# Refining a minibinder against a hemerythrin-like protein

A tryptophan stands out among the leucines, other aliphatic residues and charged side chains of a largely helical site on the target, a hemerythrin-like domain-containing protein from Sulfolobaceae. The sequence shown may be a single domain of it.

Target sequence: MLSLVLTLDHRRLEELVEEFRNSPDLSTYEEIRRAFINHIYWEEEFLFPKVNDSSLLTIIKSLEIEHGSMWLLLDQAKEYLDNGNTEEAKEKMNEFMRVLLEHDGAEEGSVYQQLDTLPDEDQANLILEEIKLANPPKEWKCKTIR

Starting minibinder, 63 residues: LAGLSPEEQRKERRRRKLLPWLLKQQAKQIARFYKKNPGPSDKQLEKLGRELQASIEFHEFIT

All structures and binding outcomes described here were computed rather than measured.

The starting binder met the target with two helices. On the first, R10, R14 and K17 formed salt bridges with target glutamates, while L18, W21, L22 and Q25 lay along the target's N-terminal helix. On the second, F58 touched the tryptophan, target W42, and H59, F61 and I62 covered the surface nearby. Each candidate was made by changing the best design so far and was compared with it.

## Candidate 1: I62E

Binder I62, near the end of the second helix, was changed to glutamate. The isoleucine had rested against target L8 and R12, with a backbone hydrogen bond to R12.

Predicted binding was much weaker, and the starting design was retained. The candidate could not be placed reliably on the target. A likely cost was putting a charge where a nonpolar side chain had covered a leucine.

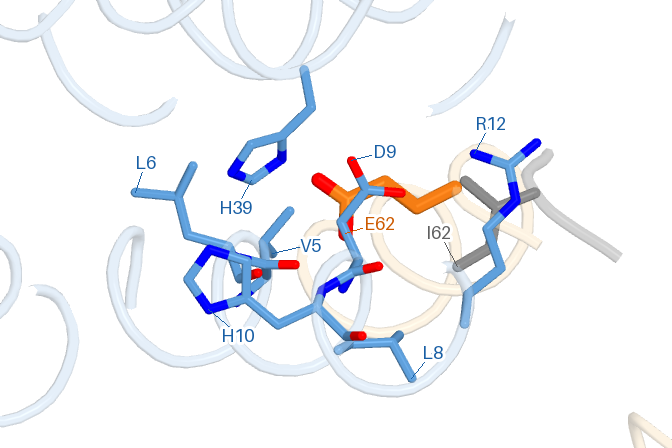
Binder change I62E is overlaid on the earlier design's pose, with the old side chain in gray, the new one in orange and target residues, including L8, D9 and R12, in blue. Each close-up shows one of several predicted models, with close polar atoms joined by dashes; only those that persist from model to model count as bonds in the text.

## Candidate 2: I62M

The same isoleucine, lying against target L8 and R12, became methionine, which is also nonpolar but longer and unbranched.

The predicted effect was strongly negative, so the change was dropped. Again, no dependable bound structure emerged. Nonpolar character alone was apparently not enough, and the compact, branched shape of isoleucine may have mattered too.

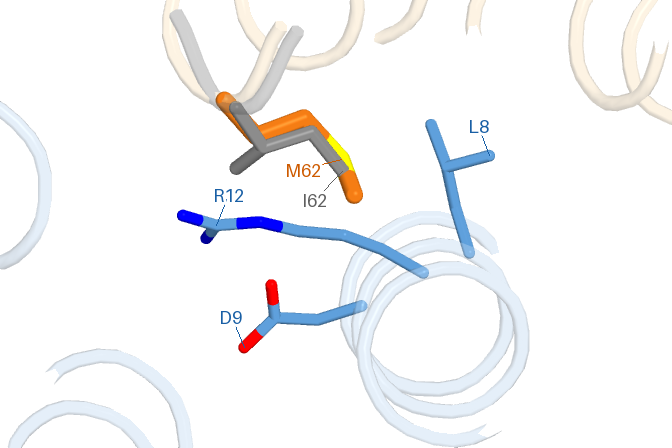
Binder change I62M is shown beside target L8, D9 and R12.

## Candidate 3: L18E

Glutamate replaced binder L18, a first-helix residue that had leaned on target R11 and R12.

This candidate had far weaker predicted binding and was set aside. Its position on the target was uncertain. An acid might seem a natural partner for arginines, but their side chains also offer hydrocarbon stems, which leucine probably used as a packing surface.

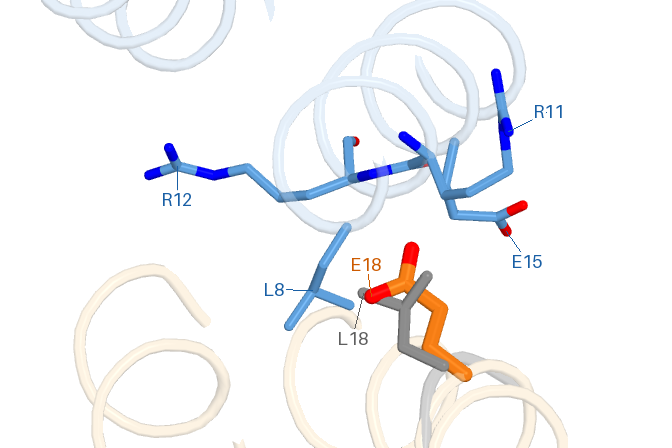
Binder change L18E is superimposed on the earlier design's pose near target L8, R11, R12 and E15.

## Candidate 4: L18Q

Binder L18, in contact with target R11 and R12, was next exchanged for glutamine, which is polar but uncharged.

Predicted binding was again much weaker, and leucine stayed. There was no trustworthy pose to inspect. Since an acid and a neutral amide fared alike, the loss of nonpolar packing seemed a better explanation than charge alone.

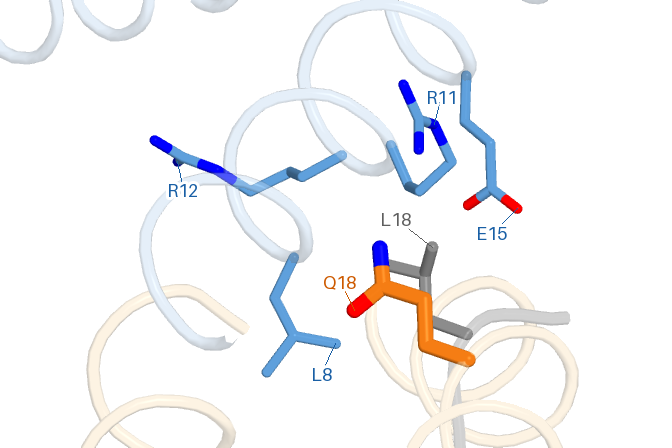
Binder change L18Q appears with target L8, R11, R12 and E15.

## Candidate 5: K47R

On the binder's second helix, K47 became arginine. The lysine had touched target D120 and formed a salt bridge with it.

The predicted effect was positive, and K47R was carried forward. The arginine made no persistent contact with the target, although binder L18 gained packing against target L8. The contacts at position 47 did not explain the improvement.

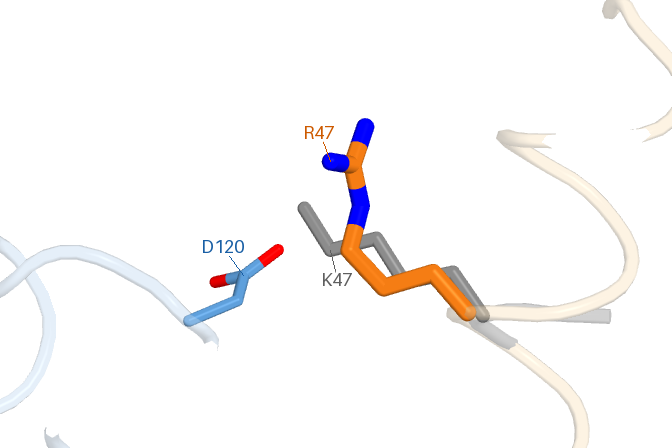
Binder change K47R is shown with target D120.

## Candidate 6: D42K, E51Q and F61S

Three changes were made together in the binder's second helix: D42K, E51Q and F61S. In the best design so far, D42 had no lasting target contact, E51 touched target M1, and F61 lay against target W42 and K132.

Together they had a large negative predicted effect, and none was kept. No reliable complex was obtained. Replacing an aromatic ring with a small hydroxyl-bearing side chain plausibly removed useful packing, but the other two changes could also have contributed.

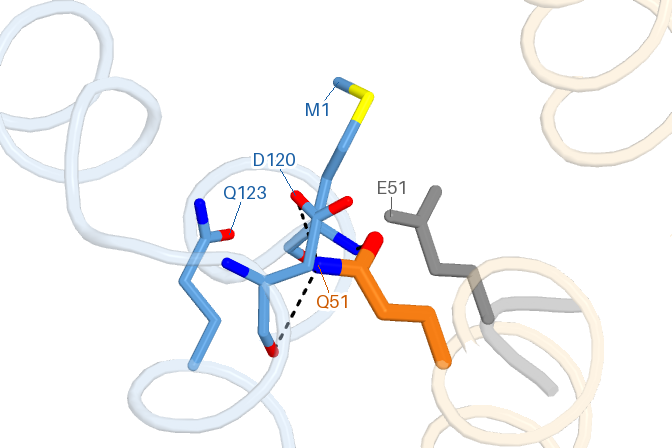
Binder change E51Q is drawn with target M1, D120 and Q123.

## Candidate 7: S55E

Binder S55, in the second helix, had only grazed target L4, V5 and L8. It was changed to glutamate.

Predicted binding became much stronger, and S55E joined K47R in the best design so far. The glutamate packed against target M1, L4 and V5. Elsewhere, binder R10 gained a hydrogen bond to target S27 and recovered a salt bridge with target E31, while binder R50 paired with target E121.

The longer side chain probably reached a surface that serine could not cover. Glutamate can pack through its methylene groups while leaving its charge exposed to water, and the distant gains suggested that the whole binder had settled a little differently.

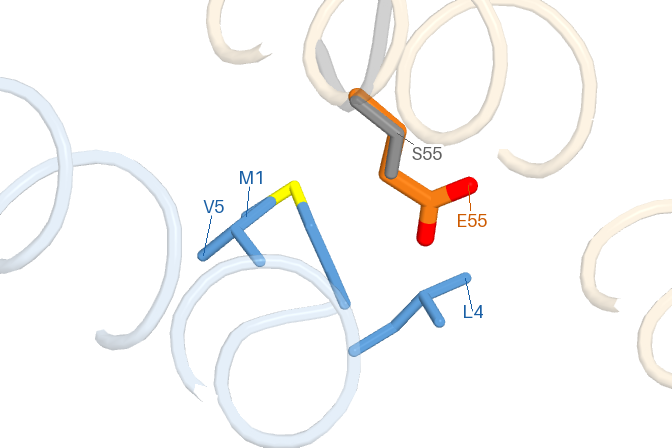
Binder change S55E is shown against target M1, L4 and V5.

## Candidate 8: N37H

Histidine replaced binder N37, a loop residue with no sustained target contact.

Predicted binding was essentially unchanged, and the change was not adopted. Histidine did not engage the target either, which probably explained the neutral result.

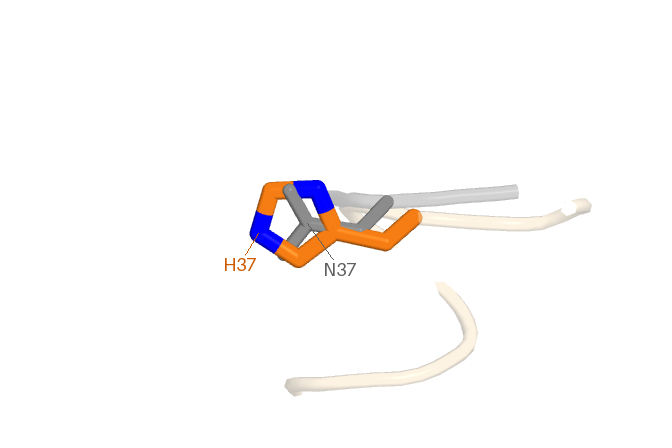
Binder change N37H is shown with no target residue near enough to be drawn.

## Candidate 9: H59W

Binder H59, which sat against target L8 from the second helix, became tryptophan.

The predicted effect was about neutral, leaving the best design so far as it was. Tryptophan touched the same leucine and found no new partner, so its larger ring apparently added little.

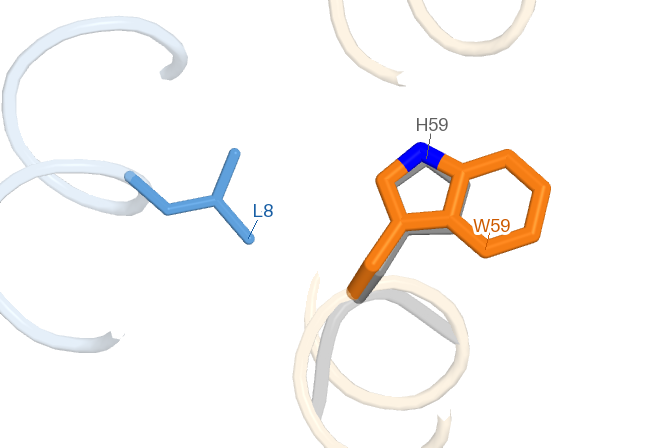
Binder change H59W appears next to target L8.

## Candidate 10: R14N, W21Q and I62E

This candidate combined R14N and W21Q in the first helix with I62E in the second. Binder R14 had packed against target E15, L16 and E19 and formed salt bridges with E19 and E31. Binder W21 had covered target L4, T7, L8 and R11, while binder I62 had contacted target L8, D9 and R12.

Predicted binding was far weaker, and the set was discarded. The candidate had no well-defined placement. Losing salt bridges and a broad aromatic surface may have hurt, but I62E alone had already caused a large loss, so the costs of R14N and W21Q remained unknown.

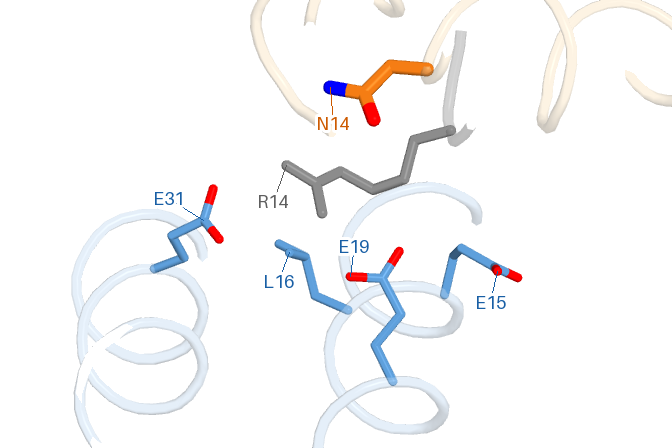
Binder change R14N is overlaid on the earlier design's pose beside target E15, L16, E19 and E31.

## Candidate 11: Q25K

In the binder's first helix, Q25 had touched target L4. It was changed to lysine.

The predicted effect was negative, so glutamine was retained. Lysine still reached L4, and binder R47 gained a salt bridge with target D122. However, the bridges from binder R10 to target E31 and from binder R50 to target E121 disappeared. The added charge may have shifted the binder, though the local contact did not explain the loss.

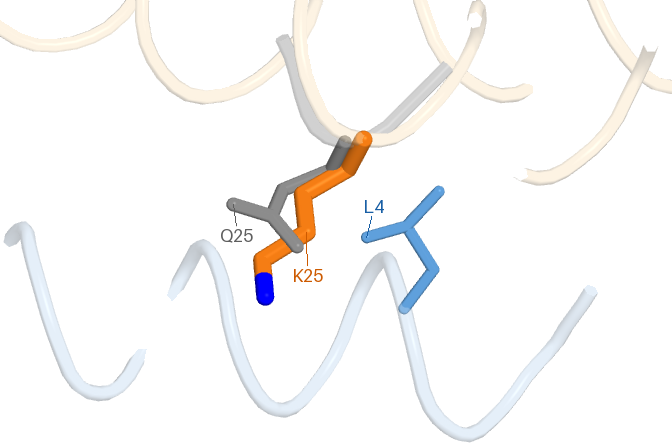
Binder change Q25K is shown beside target L4.

## Candidate 12: I62R

Arginine replaced binder I62, which had packed against target L8, D9 and R12 and made a backbone hydrogen bond to R12.

Weaker predicted binding followed, and isoleucine stayed. The arginine kept the backbone bond, formed salt bridges with target D9 and E130, and packed against E130. It also gave up the L8 contact and brought a positive charge close to target R12. Other contacts appeared at target M1 and I127, but binder W21 lost target L4, and binder R47 and R50 lost contacts with target E121.

The new salt bridges apparently did not repay these losses. Taken with glutamate and methionine, arginine suggested that this position suited a compact, branched, nonpolar side chain.

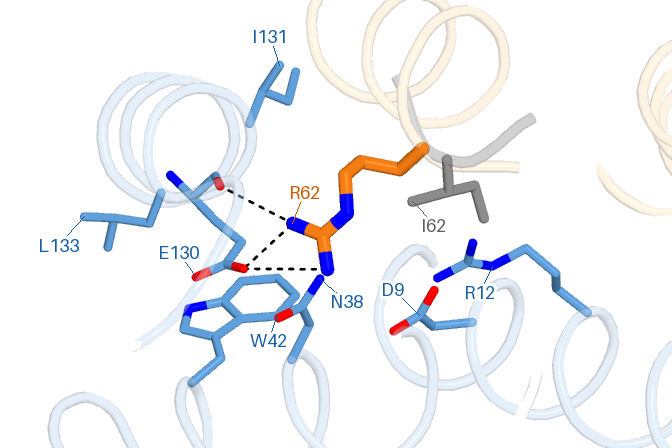
Binder change I62R is drawn among target residues including D9, R12, W42 and E130.

## Candidate 13: E7R, R47K and E55S

E7R in the first helix was combined with R47K and E55S, which restored two starting residues. Binder E7 had sat near the like charge of target E31. By this stage, binder R47 packed against target E121 and formed a salt bridge with it, while binder E55 lay on target M1, L4 and V5.

The combined predicted effect was negative, and all three changes were dropped. Binder R7 only brushed target S27 and E31, K47 touched target E121 without a salt bridge, and S55 scarcely reached the target. Undoing two favorable changes probably accounted for the loss, although the effect of E7R was not isolated.

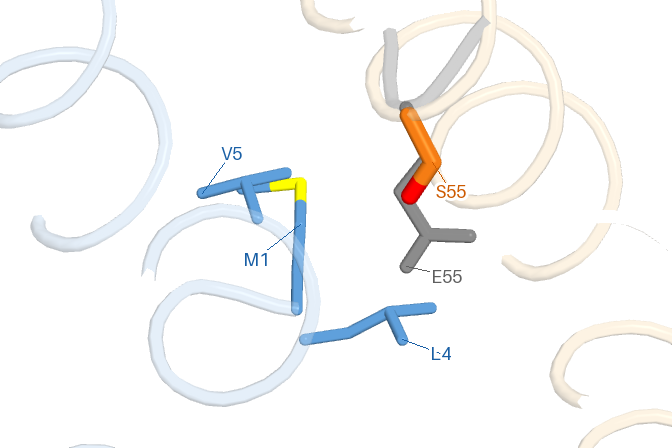
Binder change E55S is shown with target M1, L4 and V5.

## Candidate 14: E57L

Binder E57, a second-helix residue in marginal contact with target K132, became leucine.

Predicted binding weakened, and glutamate was kept. Leucine made only glancing contact with target L128 and I131. Binder F58 gained packing against target D9 and I127, but binder W21 lost target L4, binder R47 lost target E121, and binder E51 approached the like charge of target D120. The leucine seemingly buried too little surface to offset this rearrangement.

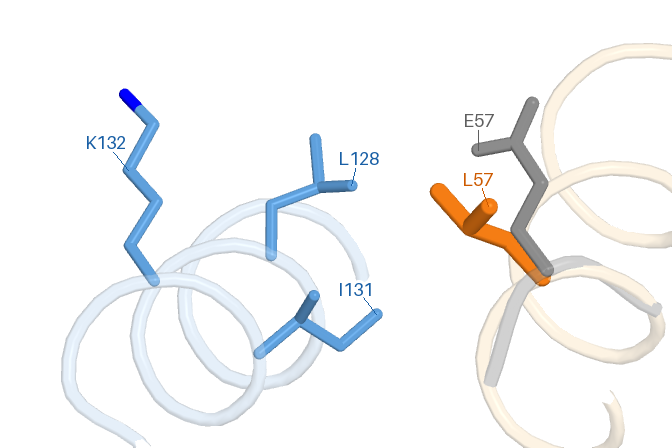
Binder change E57L appears near target L128, I131 and K132.

## Candidate 15: P20I, K24E and H59W

P20I and K24E in the first helix were combined with H59W in the second. Neither binder P20 nor K24 had a consistent target contact, while H59 rested on target L8.

Predicted binding was stronger, and all three changes were carried forward. Binder I20 and E24 still made no regular contact, and W59 stayed on target L8. Binder R10 gained packing against target E19 and lost its hydrogen bond to target S27.

These contacts offered little explanation. Removing a proline may have steadied the helix, and glutamate may have eased repulsion among the binder's many basic residues. H59W alone had been neutral, which pointed toward the other changes or the combination, but no single change could be credited.

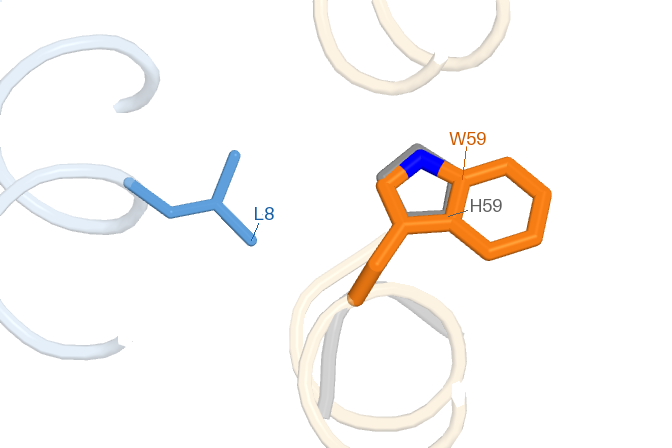
Binder change H59W is drawn against target L8.

## Candidate 16: F61E

Glutamate replaced binder F61, whose ring had lain against target W42 and K132 near the end of the second helix.

The predicted effect was strongly negative, and phenylalanine remained. No credible bound arrangement was found. Although glutamate could in principle pair with the lysine, it probably could not replace the ring's packing against the tryptophan. This also fitted the large loss in the candidate containing F61S.

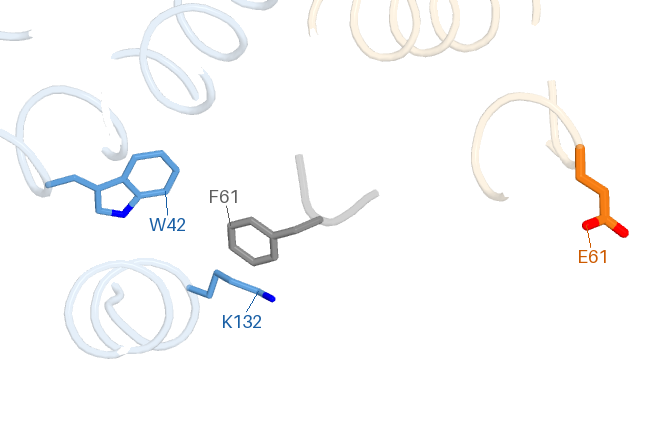
Binder change F61E is superimposed on the earlier design's pose beside target W42 and K132.

## The final design and what the predictions favored

Candidate 15 was the best overall. It carried P20I, K24E, K47R, S55E and H59W, and its predicted binding was much stronger than that of the starting design, with a confidently modelled interface.

Final sequence: LAGLSPEEQRKERRRRKLLIWLLEQQAKQIARFYKKNPGPSDKQLERLGRELQAEIEFWEFIT

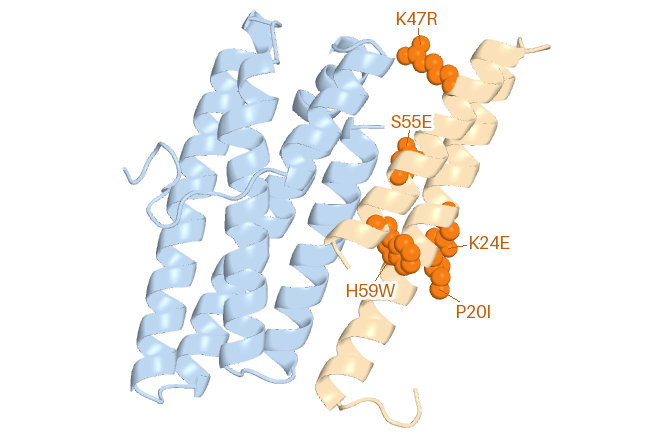
The whole final complex is shown with the target in pale blue, the binder in pale orange and the side chains that differ from the start as orange spheres.

The predictions favored a binder that covered the target's N-terminal helix and W42 with well-fitting nonpolar side chains. The clearest preferences were for leucine at binder position 18, an aromatic ring at 61 and isoleucine at 62. Binder W21 and F58 extended this packing, and binder R10, R14 and K17 paired with the acidic patch of target E15, E19 and E31, though none of these binder residues was changed alone.

Along the binder's second helix, the predictions favored glutamate at 55, long enough to reach target M1, L4 and V5, and arginine at 47, near target E121. Position 59 accepted histidine or tryptophan. Away from the interface, binder I20 and E24 were favored as part of a set with W59.

The changes to avoid, according to the predictions, were polar residues at binder positions 18 and 61, longer or charged residues at 62, lysine at 25 and leucine at 57. Where a nonpolar binder residue already lay against a target arginine or lysine, keeping that packing was favored over offering an opposite charge.